Q: The target is a CaiF/GrlA family transcriptional regulator from Enterobacteriaceae, with this sequence: MARKLKINPVIPECVADLKGYPLYIIVAYWGLRNNKTLTTTDVSRNFLITQQQSYDVLTYIYQEAQKQITATKRTLFNEHKRRISAFRILDIDKGILRTPKKRLHMPATTIYQLSQ

The starting design is a 63-residue minibinder: GPSSQEEYVRLWRRIDEYLDIIYHDFAEWAEQNGLELTERDARDFTNELDRIADRIIRRRLRQ

In silico complex, binder last:
Amino acid sequence: MARKLKINPVIPECVADLKGYPLYIIVAYWGLRNNKTLTTTDVSRNFLITQQQSYDVLTYIYQEAQKQITATKRTLFNEHKRRISAFRILDIDKGILRTPKKRLHMPATTIYQLSQ
Amino acid sequence: GPSSQEEYVRLWRRIDEYLDIIYHDFAEWAEQNGLELTERDARDFTNELDRIADRIIRRRLRQ
Repeated sequence: MARKLKINPVIPECVADLKGYPLYIIVAYWGLRNNKTLTTTDVSRNFLITQQQSYDVLTYIYQEAQKQITATKRTLFNEHKRRISAFRILDIDKGILRTPKKRLHMPATTIYQLSQ
Repeated sequence: GPSSQEEYVRLWRRIDEYLDIIYHDFAEWAEQNGLELTERDARDFTNELDRIADRIIRRRLRQ
């Protein structure tokens, strides 16, 4: 039974300056700086994390980080009538970067707990 | 008064509702005409709509 959640994401160059912050902050800035609508597949592919991890990060951004990250969500459908959530990051409060870096280096399991 | 960014978010939320309707109407039409949208098609279509809306809003707020 594997409960071990170790995330060693690849950090895209355009947000490499944010290494050390929680993954949800890095992903949010990635979306903001690229001015693009993001799917779970986009995040999974670019950060080399699982689809589930990507979904958890985007859901946290949209549902739990509302005070500091402004985002919208649109439901799309693929050729199999399955729902695809697409997110657009509109704004990030600069105060979000005052989070202590020590906590930003915590294991992935801890990051997801904070994300939830 | 609201800042330029606050006004951008306000306008975006209003436009986003409309773009959602446009996407689903187009997707329905496409299906009825044998043009089922793949995940890539759906993402590309919505990205282009969003980019156009973003450009229009930002131009308006600059003036």

Where do the two meet?

A: Two binder helices lie against the target's strands and neighboring loops. Helix 1 runs past target Leu90, Arg88, Arg74 and Leu76, while helix 2 also reaches Asn35, Thr37 and Asp42. All structures and effects here are a structural model's predictions, plausible but not checked by experiment. Each mutant is compared with the reference, the best design up to that point.

Q: What does L19E, in helix 1, do?

A: It is predicted to destabilize the complex. Binder Leu19 only grazes target Arg74, and although glutamate might seem a natural partner for arginine, the model cannot place this mutant reliably. Leucine may matter mainly for the binder's own packing. The starting design remains the reference.

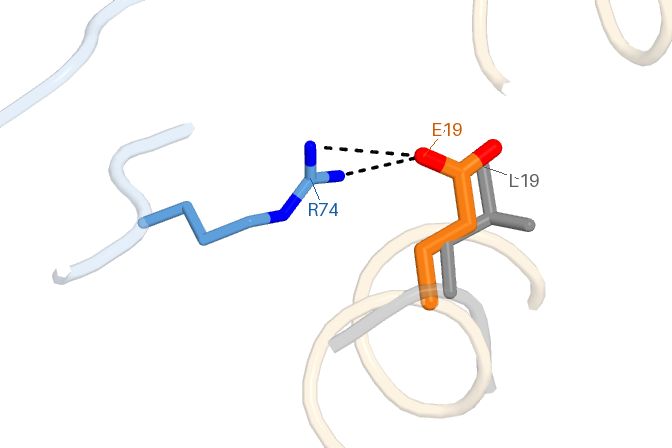
L19E beside target Arg74, with the old side chain in gray, the new one in orange and target residues in blue. Each close-up shows one of several predicted models, with close polar atoms joined by dashes; a bond that most other predictions lack is treated as absent in the text.

Q: And N47Q, in helix 2?

A: This mutant scores far above the reference and replaces it. Binder Asn47 hydrogen-bonds to the backbone of target Thr37. Glutamine, one carbon longer, keeps that bond and adds one to target Asp42, so reach is a plausible explanation. Elsewhere, binder Leu19 and Asp20 settle against target Arg74, while contacts with target Glu79 and Lys81 drop away.

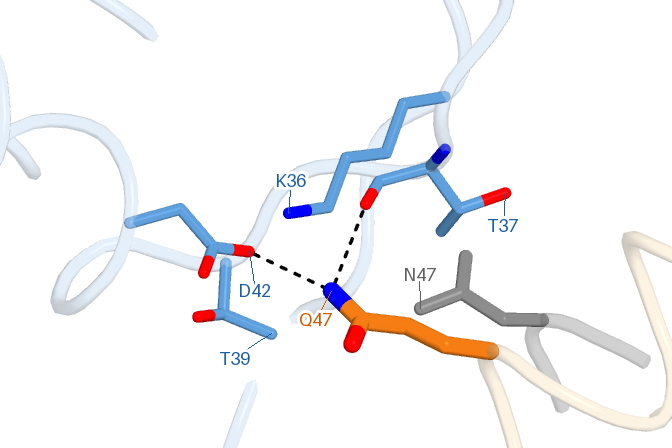
N47Q with target Lys36, Thr37, Thr39 and Asp42.

Q: How about R43H, one turn back along that helix?

A: It is expected to help, and is carried forward. Binder Arg43 forms a salt bridge with target Asp42 but sits near the like charge of target Arg45. Histidine rests against target Thr37, Thr39 and Asp42 and hydrogen-bonds to the Thr37 backbone. A compact, mostly neutral ring probably fits better and eases the repulsion, even though binder Gln47 loses its bond to Asp42.

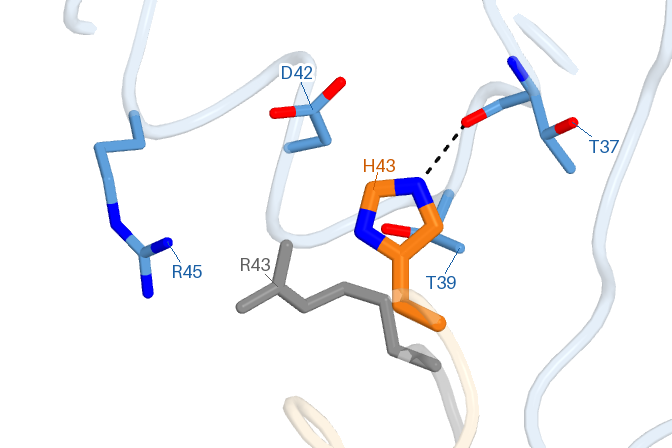
R43H with target Thr37, Thr39, Asp42 and Arg45.

Q: What happens with R51N, further along helix 2?

A: The predicted effect is negative, so Arg51 stays. This binder arginine lies near the positive target Lys36, but it also hydrogen-bonds to the backbones of target Asn34 and Asn35. Asparagine makes only glancing contact with Asn35 and Arg88, and binder Asp54 loses its bond to Asn35. Those bonds seem to outweigh any relief from repulsion.

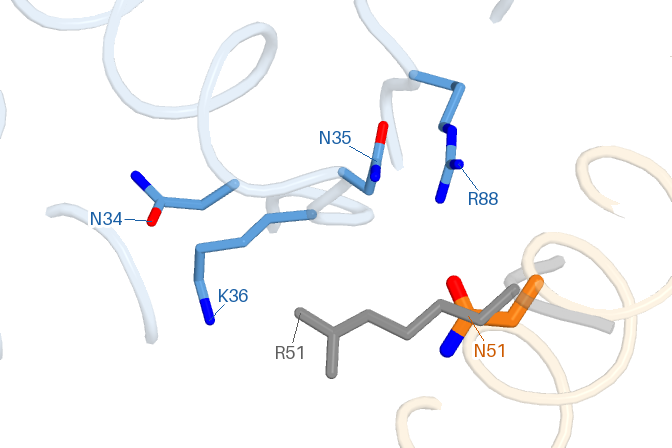
R51N with target Asn34, Asn35, Lys36 and Arg88.

Q: What about R51K+D54A, in the same stretch?

A: By the model, this mutant is much less likely to bind, and it is dropped. Lysine keeps the charge but not arginine's backbone bonds, perhaps because it lacks the broad guanidinium group. Alanine gives up binder Asp54's hydrogen bond to target Asn35 and salt bridge with Arg88. Either substitution could account for much of the loss.

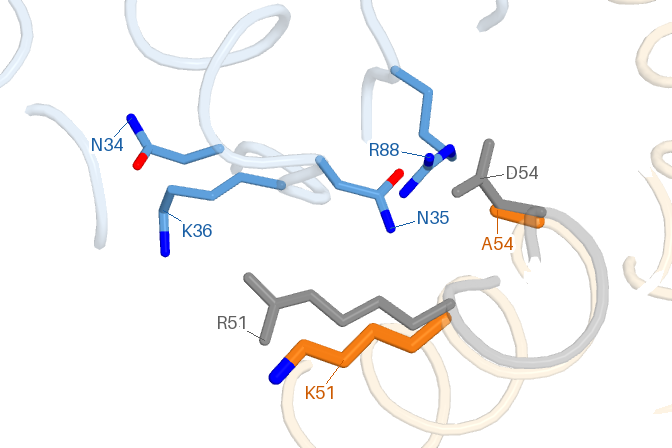
R51K+D54A with target Asn34, Asn35, Lys36 and Arg88.

Q: What does L19I do in helix 1?

A: It scores below the reference, which stands. Both side chains lean on target Arg74, so the contacts do not explain the result. Isoleucine branches close to the backbone and suits helices less well, which would fit a structural role for binder Leu19.

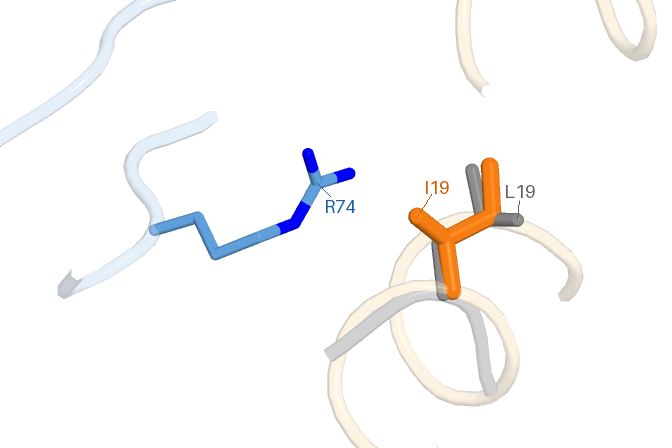
L19I beside target Arg74.

Q: And V9I, earlier in that helix?

A: The prediction is essentially unchanged, and Val9 is retained. Both side chains sit against target Thr70 and Leu90, and binder Tyr8 picks up a contact with Leu90 in the mutant. The patch appears to accept an extra methyl group without rewarding it.

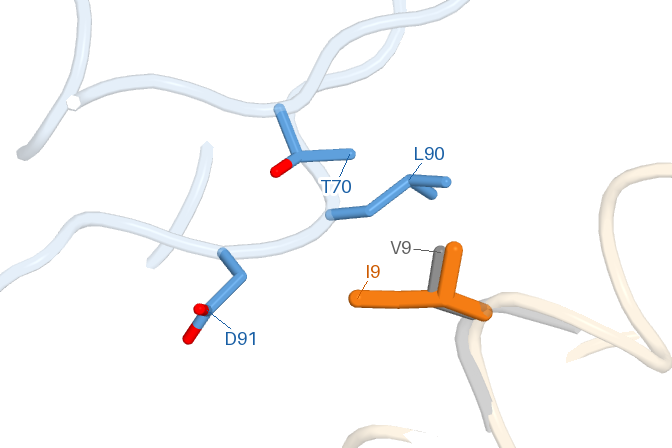
V9I with target Thr70, Leu90 and Asp91.

Q: How does Q5K+N33Q+D50E fare, spanning both helices?

A: The combination is predicted to stabilize the complex and becomes the reference. Binder Lys5 trades glutamine's hydrogen bond to the target Leu90 backbone for a salt bridge with Asp91. Binder position 33 has no lasting target contact either way. Glu50 keeps the aspartate's contacts with target Thr37, Arg74 and Arg88, and binder Asp20 gains a salt bridge with Arg74. Better charge pairing may be responsible, but no single substitution can take the credit.

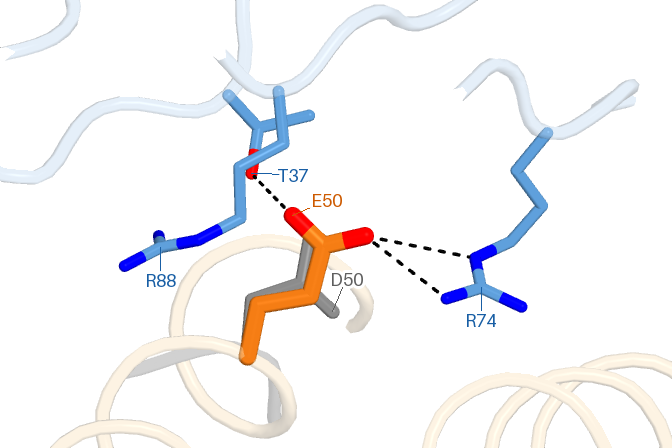
D50E with target Thr37, Arg74 and Arg88.

Q: What about I21A, in helix 1?

A: It scores level with the reference and is not adopted. Neither isoleucine nor alanine makes steady contact with the target, so the interface probably depends little on this side chain.

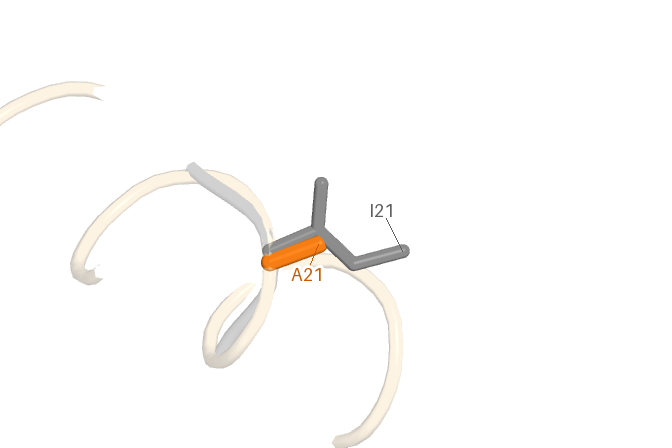
I21A, with no target residue near enough to be drawn.

Q: And D16S, in the same helix?

A: That is expected to hurt, so Asp16 stays. The binder aspartate holds target Arg74 through a salt bridge and a backbone hydrogen bond, whereas short, neutral serine only brushes Thr72 and Arg74. Binder contacts with target Glu79 and Asn35 also fade. The lost charge pair is the likeliest cause.

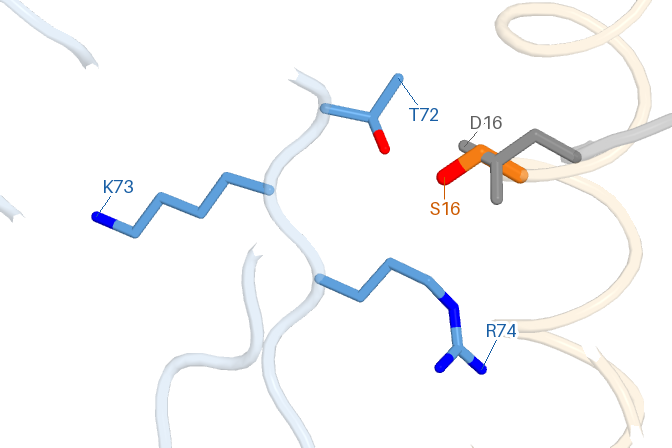
D16S with target Thr72, Lys73 and Arg74.

Q: What comes of L19E+T46A, one in each helix?

A: The predicted effect is strongly negative, and the pair is discarded. In the reference, binder Leu19 skims target Arg74 and Thr46 rests on target Leu76. The mutant has no trustworthy placement, so no new contacts can be read. L19E was already unfavorable alone in the starting design, leaving alanine's share uncertain.

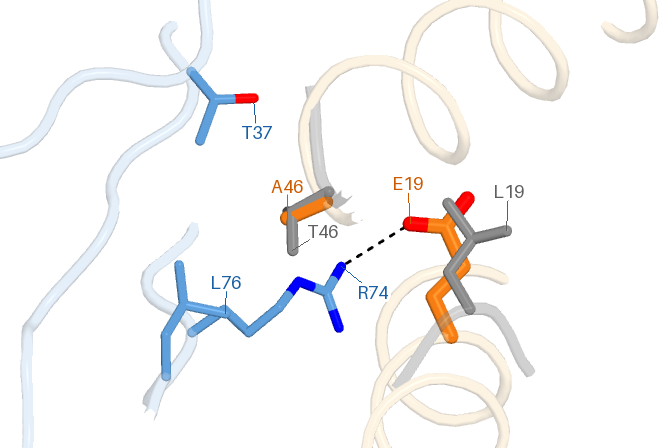
L19E+T46A with target Thr37, Arg74 and Leu76.

Q: What does E39Q do, at the start of helix 2?

A: The model makes it less likely to bind, and the binder keeps Glu39. Both side chains hydrogen-bond to target Thr41 and touch Ile84, and the backbone bond to Glu79 persists. The contacts therefore offer no explanation, though a charged carboxylate may accept the threonine's hydrogen bond more strongly than an amide does.

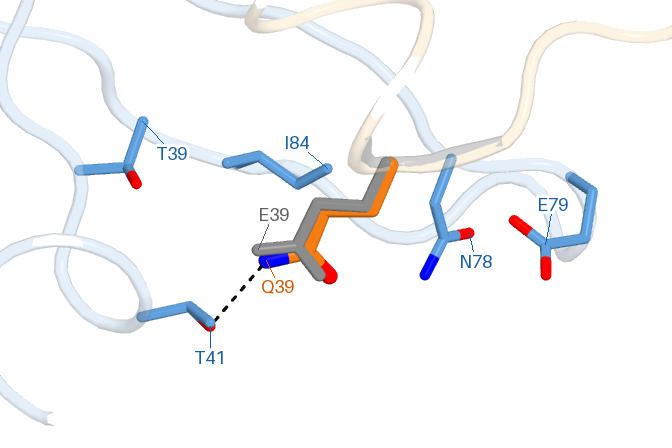
E39Q with target Thr39, Thr41, Asn78, Glu79 and Ile84.

Q: And T46N, in the middle of helix 2?

A: It is predicted to destabilize the complex and is set aside. Like binder Thr46, asparagine touches target Leu76, and it adds a hydrogen bond to Arg74. However, binder His43 loses its bond to the target Thr37 backbone. Threonine's methyl group may suit the leucine better, and an added hydrogen bond need not be a net gain.

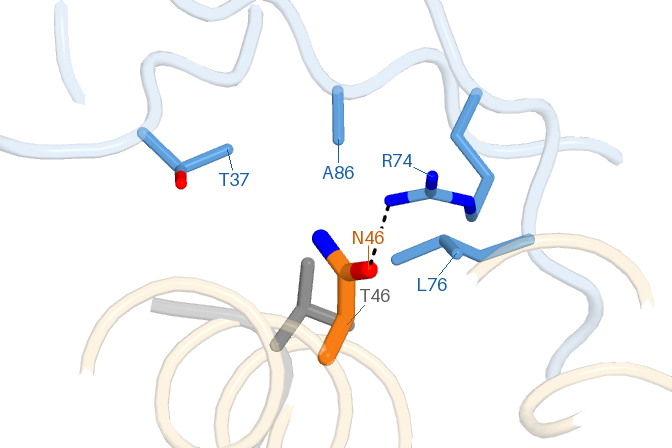
T46N with target Thr37, Arg74, Leu76 and Ala86.

Q: How about E50S, a turn further on?

A: This mutant scores far below the reference, so Glu50 remains. Serine still touches target Arg88 but loses the hydrogen bond to Thr37 and the salt bridge with Arg74. Binder Asp20 loses its own bridge to Arg74 too. Since aspartate and glutamate both make the position 50 contacts, the carboxylate appears to be what counts.

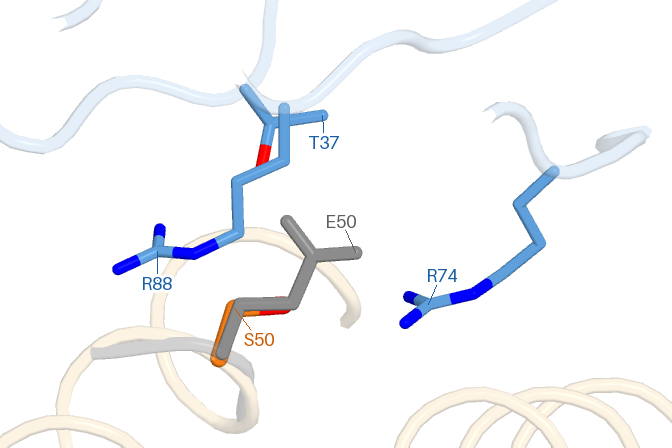
E50S with target Thr37, Arg74 and Arg88.

Q: What is the effect of S4M+A42N, in helices 1 and 2?

A: The predicted effect is positive, making this the new reference. Binder position 4 has no steady target contact as serine or methionine. Binder Ala42 lies against target Leu76, whereas asparagine hydrogen-bonds to the backbone of target Phe77. Satisfying that strand's backbone is a plausible source of the gain, although neither substitution is seen alone.

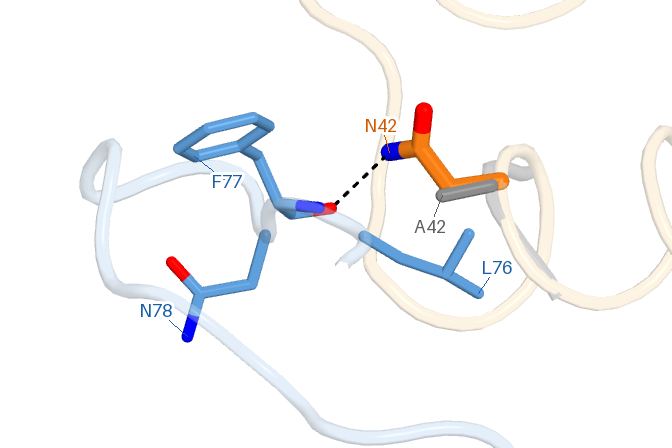
A42N with target Leu76, Phe77 and Asn78.

Q: And E31Q+T38H+H43Q, in helix 1, the connecting loop and helix 2?

A: Together they are expected to hurt, and the reference is unchanged. Binder Gln31 loses glutamate's salt bridge with target Lys81. His38 hydrogen-bonds to target Glu79, which threonine hardly reaches. Gln43 keeps the bond to the Thr37 backbone and adds one to target Asp42, but lacks the ring's close fit against both residues. Binder Thr46 also leaves target Leu76. The losses seem to outweigh the new bonds, though the blame cannot be divided.

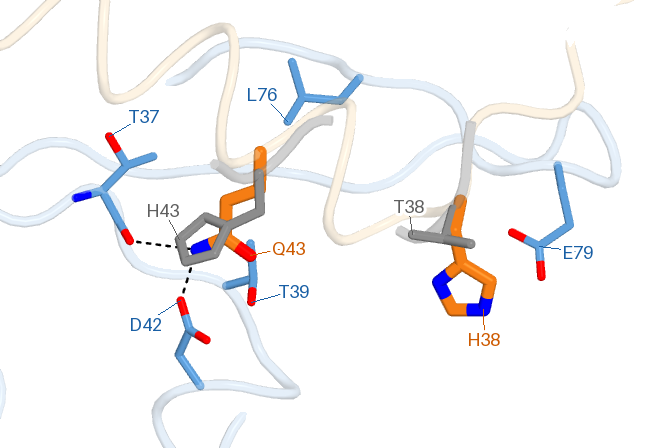
T38H+H43Q with target Thr37, Thr39, Asp42, Leu76 and Glu79.

Q: Which design comes out best overall?

A: The one carrying S4M+Q5K+N33Q+A42N+R43H+N47Q+D50E. It scores far above the starting design, and its interface is modelled with confidence.

Its sequence is: GPSMKEEYVRLWRRIDEYLDIIYHDFAEWAEQQGLELTERDNHDFTQELERIADRIIRRRLRQ

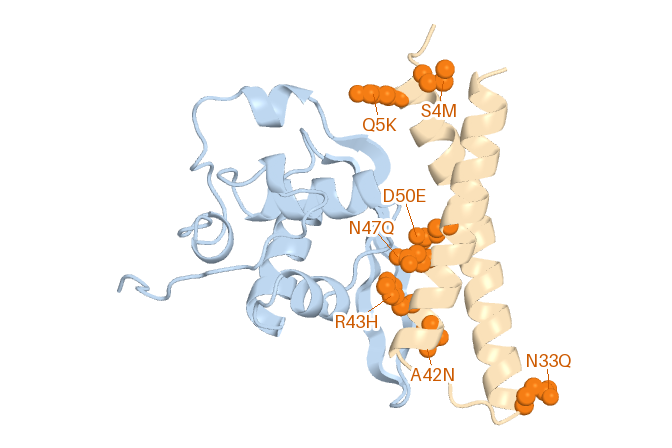
The whole final complex, with the target in pale blue, the binder in pale orange and side chains that differ from the start as orange spheres.

Q: What does this target want from a binder?

A: The predictions favor acidic side chains around target Arg74 and Arg88, supplied by binder Asp16, Asp20, Glu50 and Asp54. Serine at 16 or 50 is unfavorable, especially at 50. They also favor polar groups that reach the target's backbone: binder Gln47 and His43 at Thr37, Arg51 at Asn34 and Asn35, and, less certainly, Asn42 at Phe77. Binder Glu39 is preferred to glutamine beside target Thr41.

Nonpolar contact comes from binder Tyr8, Val9 and Trp12 around target Leu90, and from Tyr23 and Thr46 on Leu76. Binder Lys5 and Glu31 add outlying salt bridges with target Asp91 and Lys81, though their separate worth is unknown.

The model argues against glutamate or isoleucine in place of binder Leu19, asparagine at 46, and shortening Arg51, while positions 9 and 21 show some tolerance. In these predictions, a new hydrogen bond is no assurance of improvement when it disturbs the fit of neighboring residues.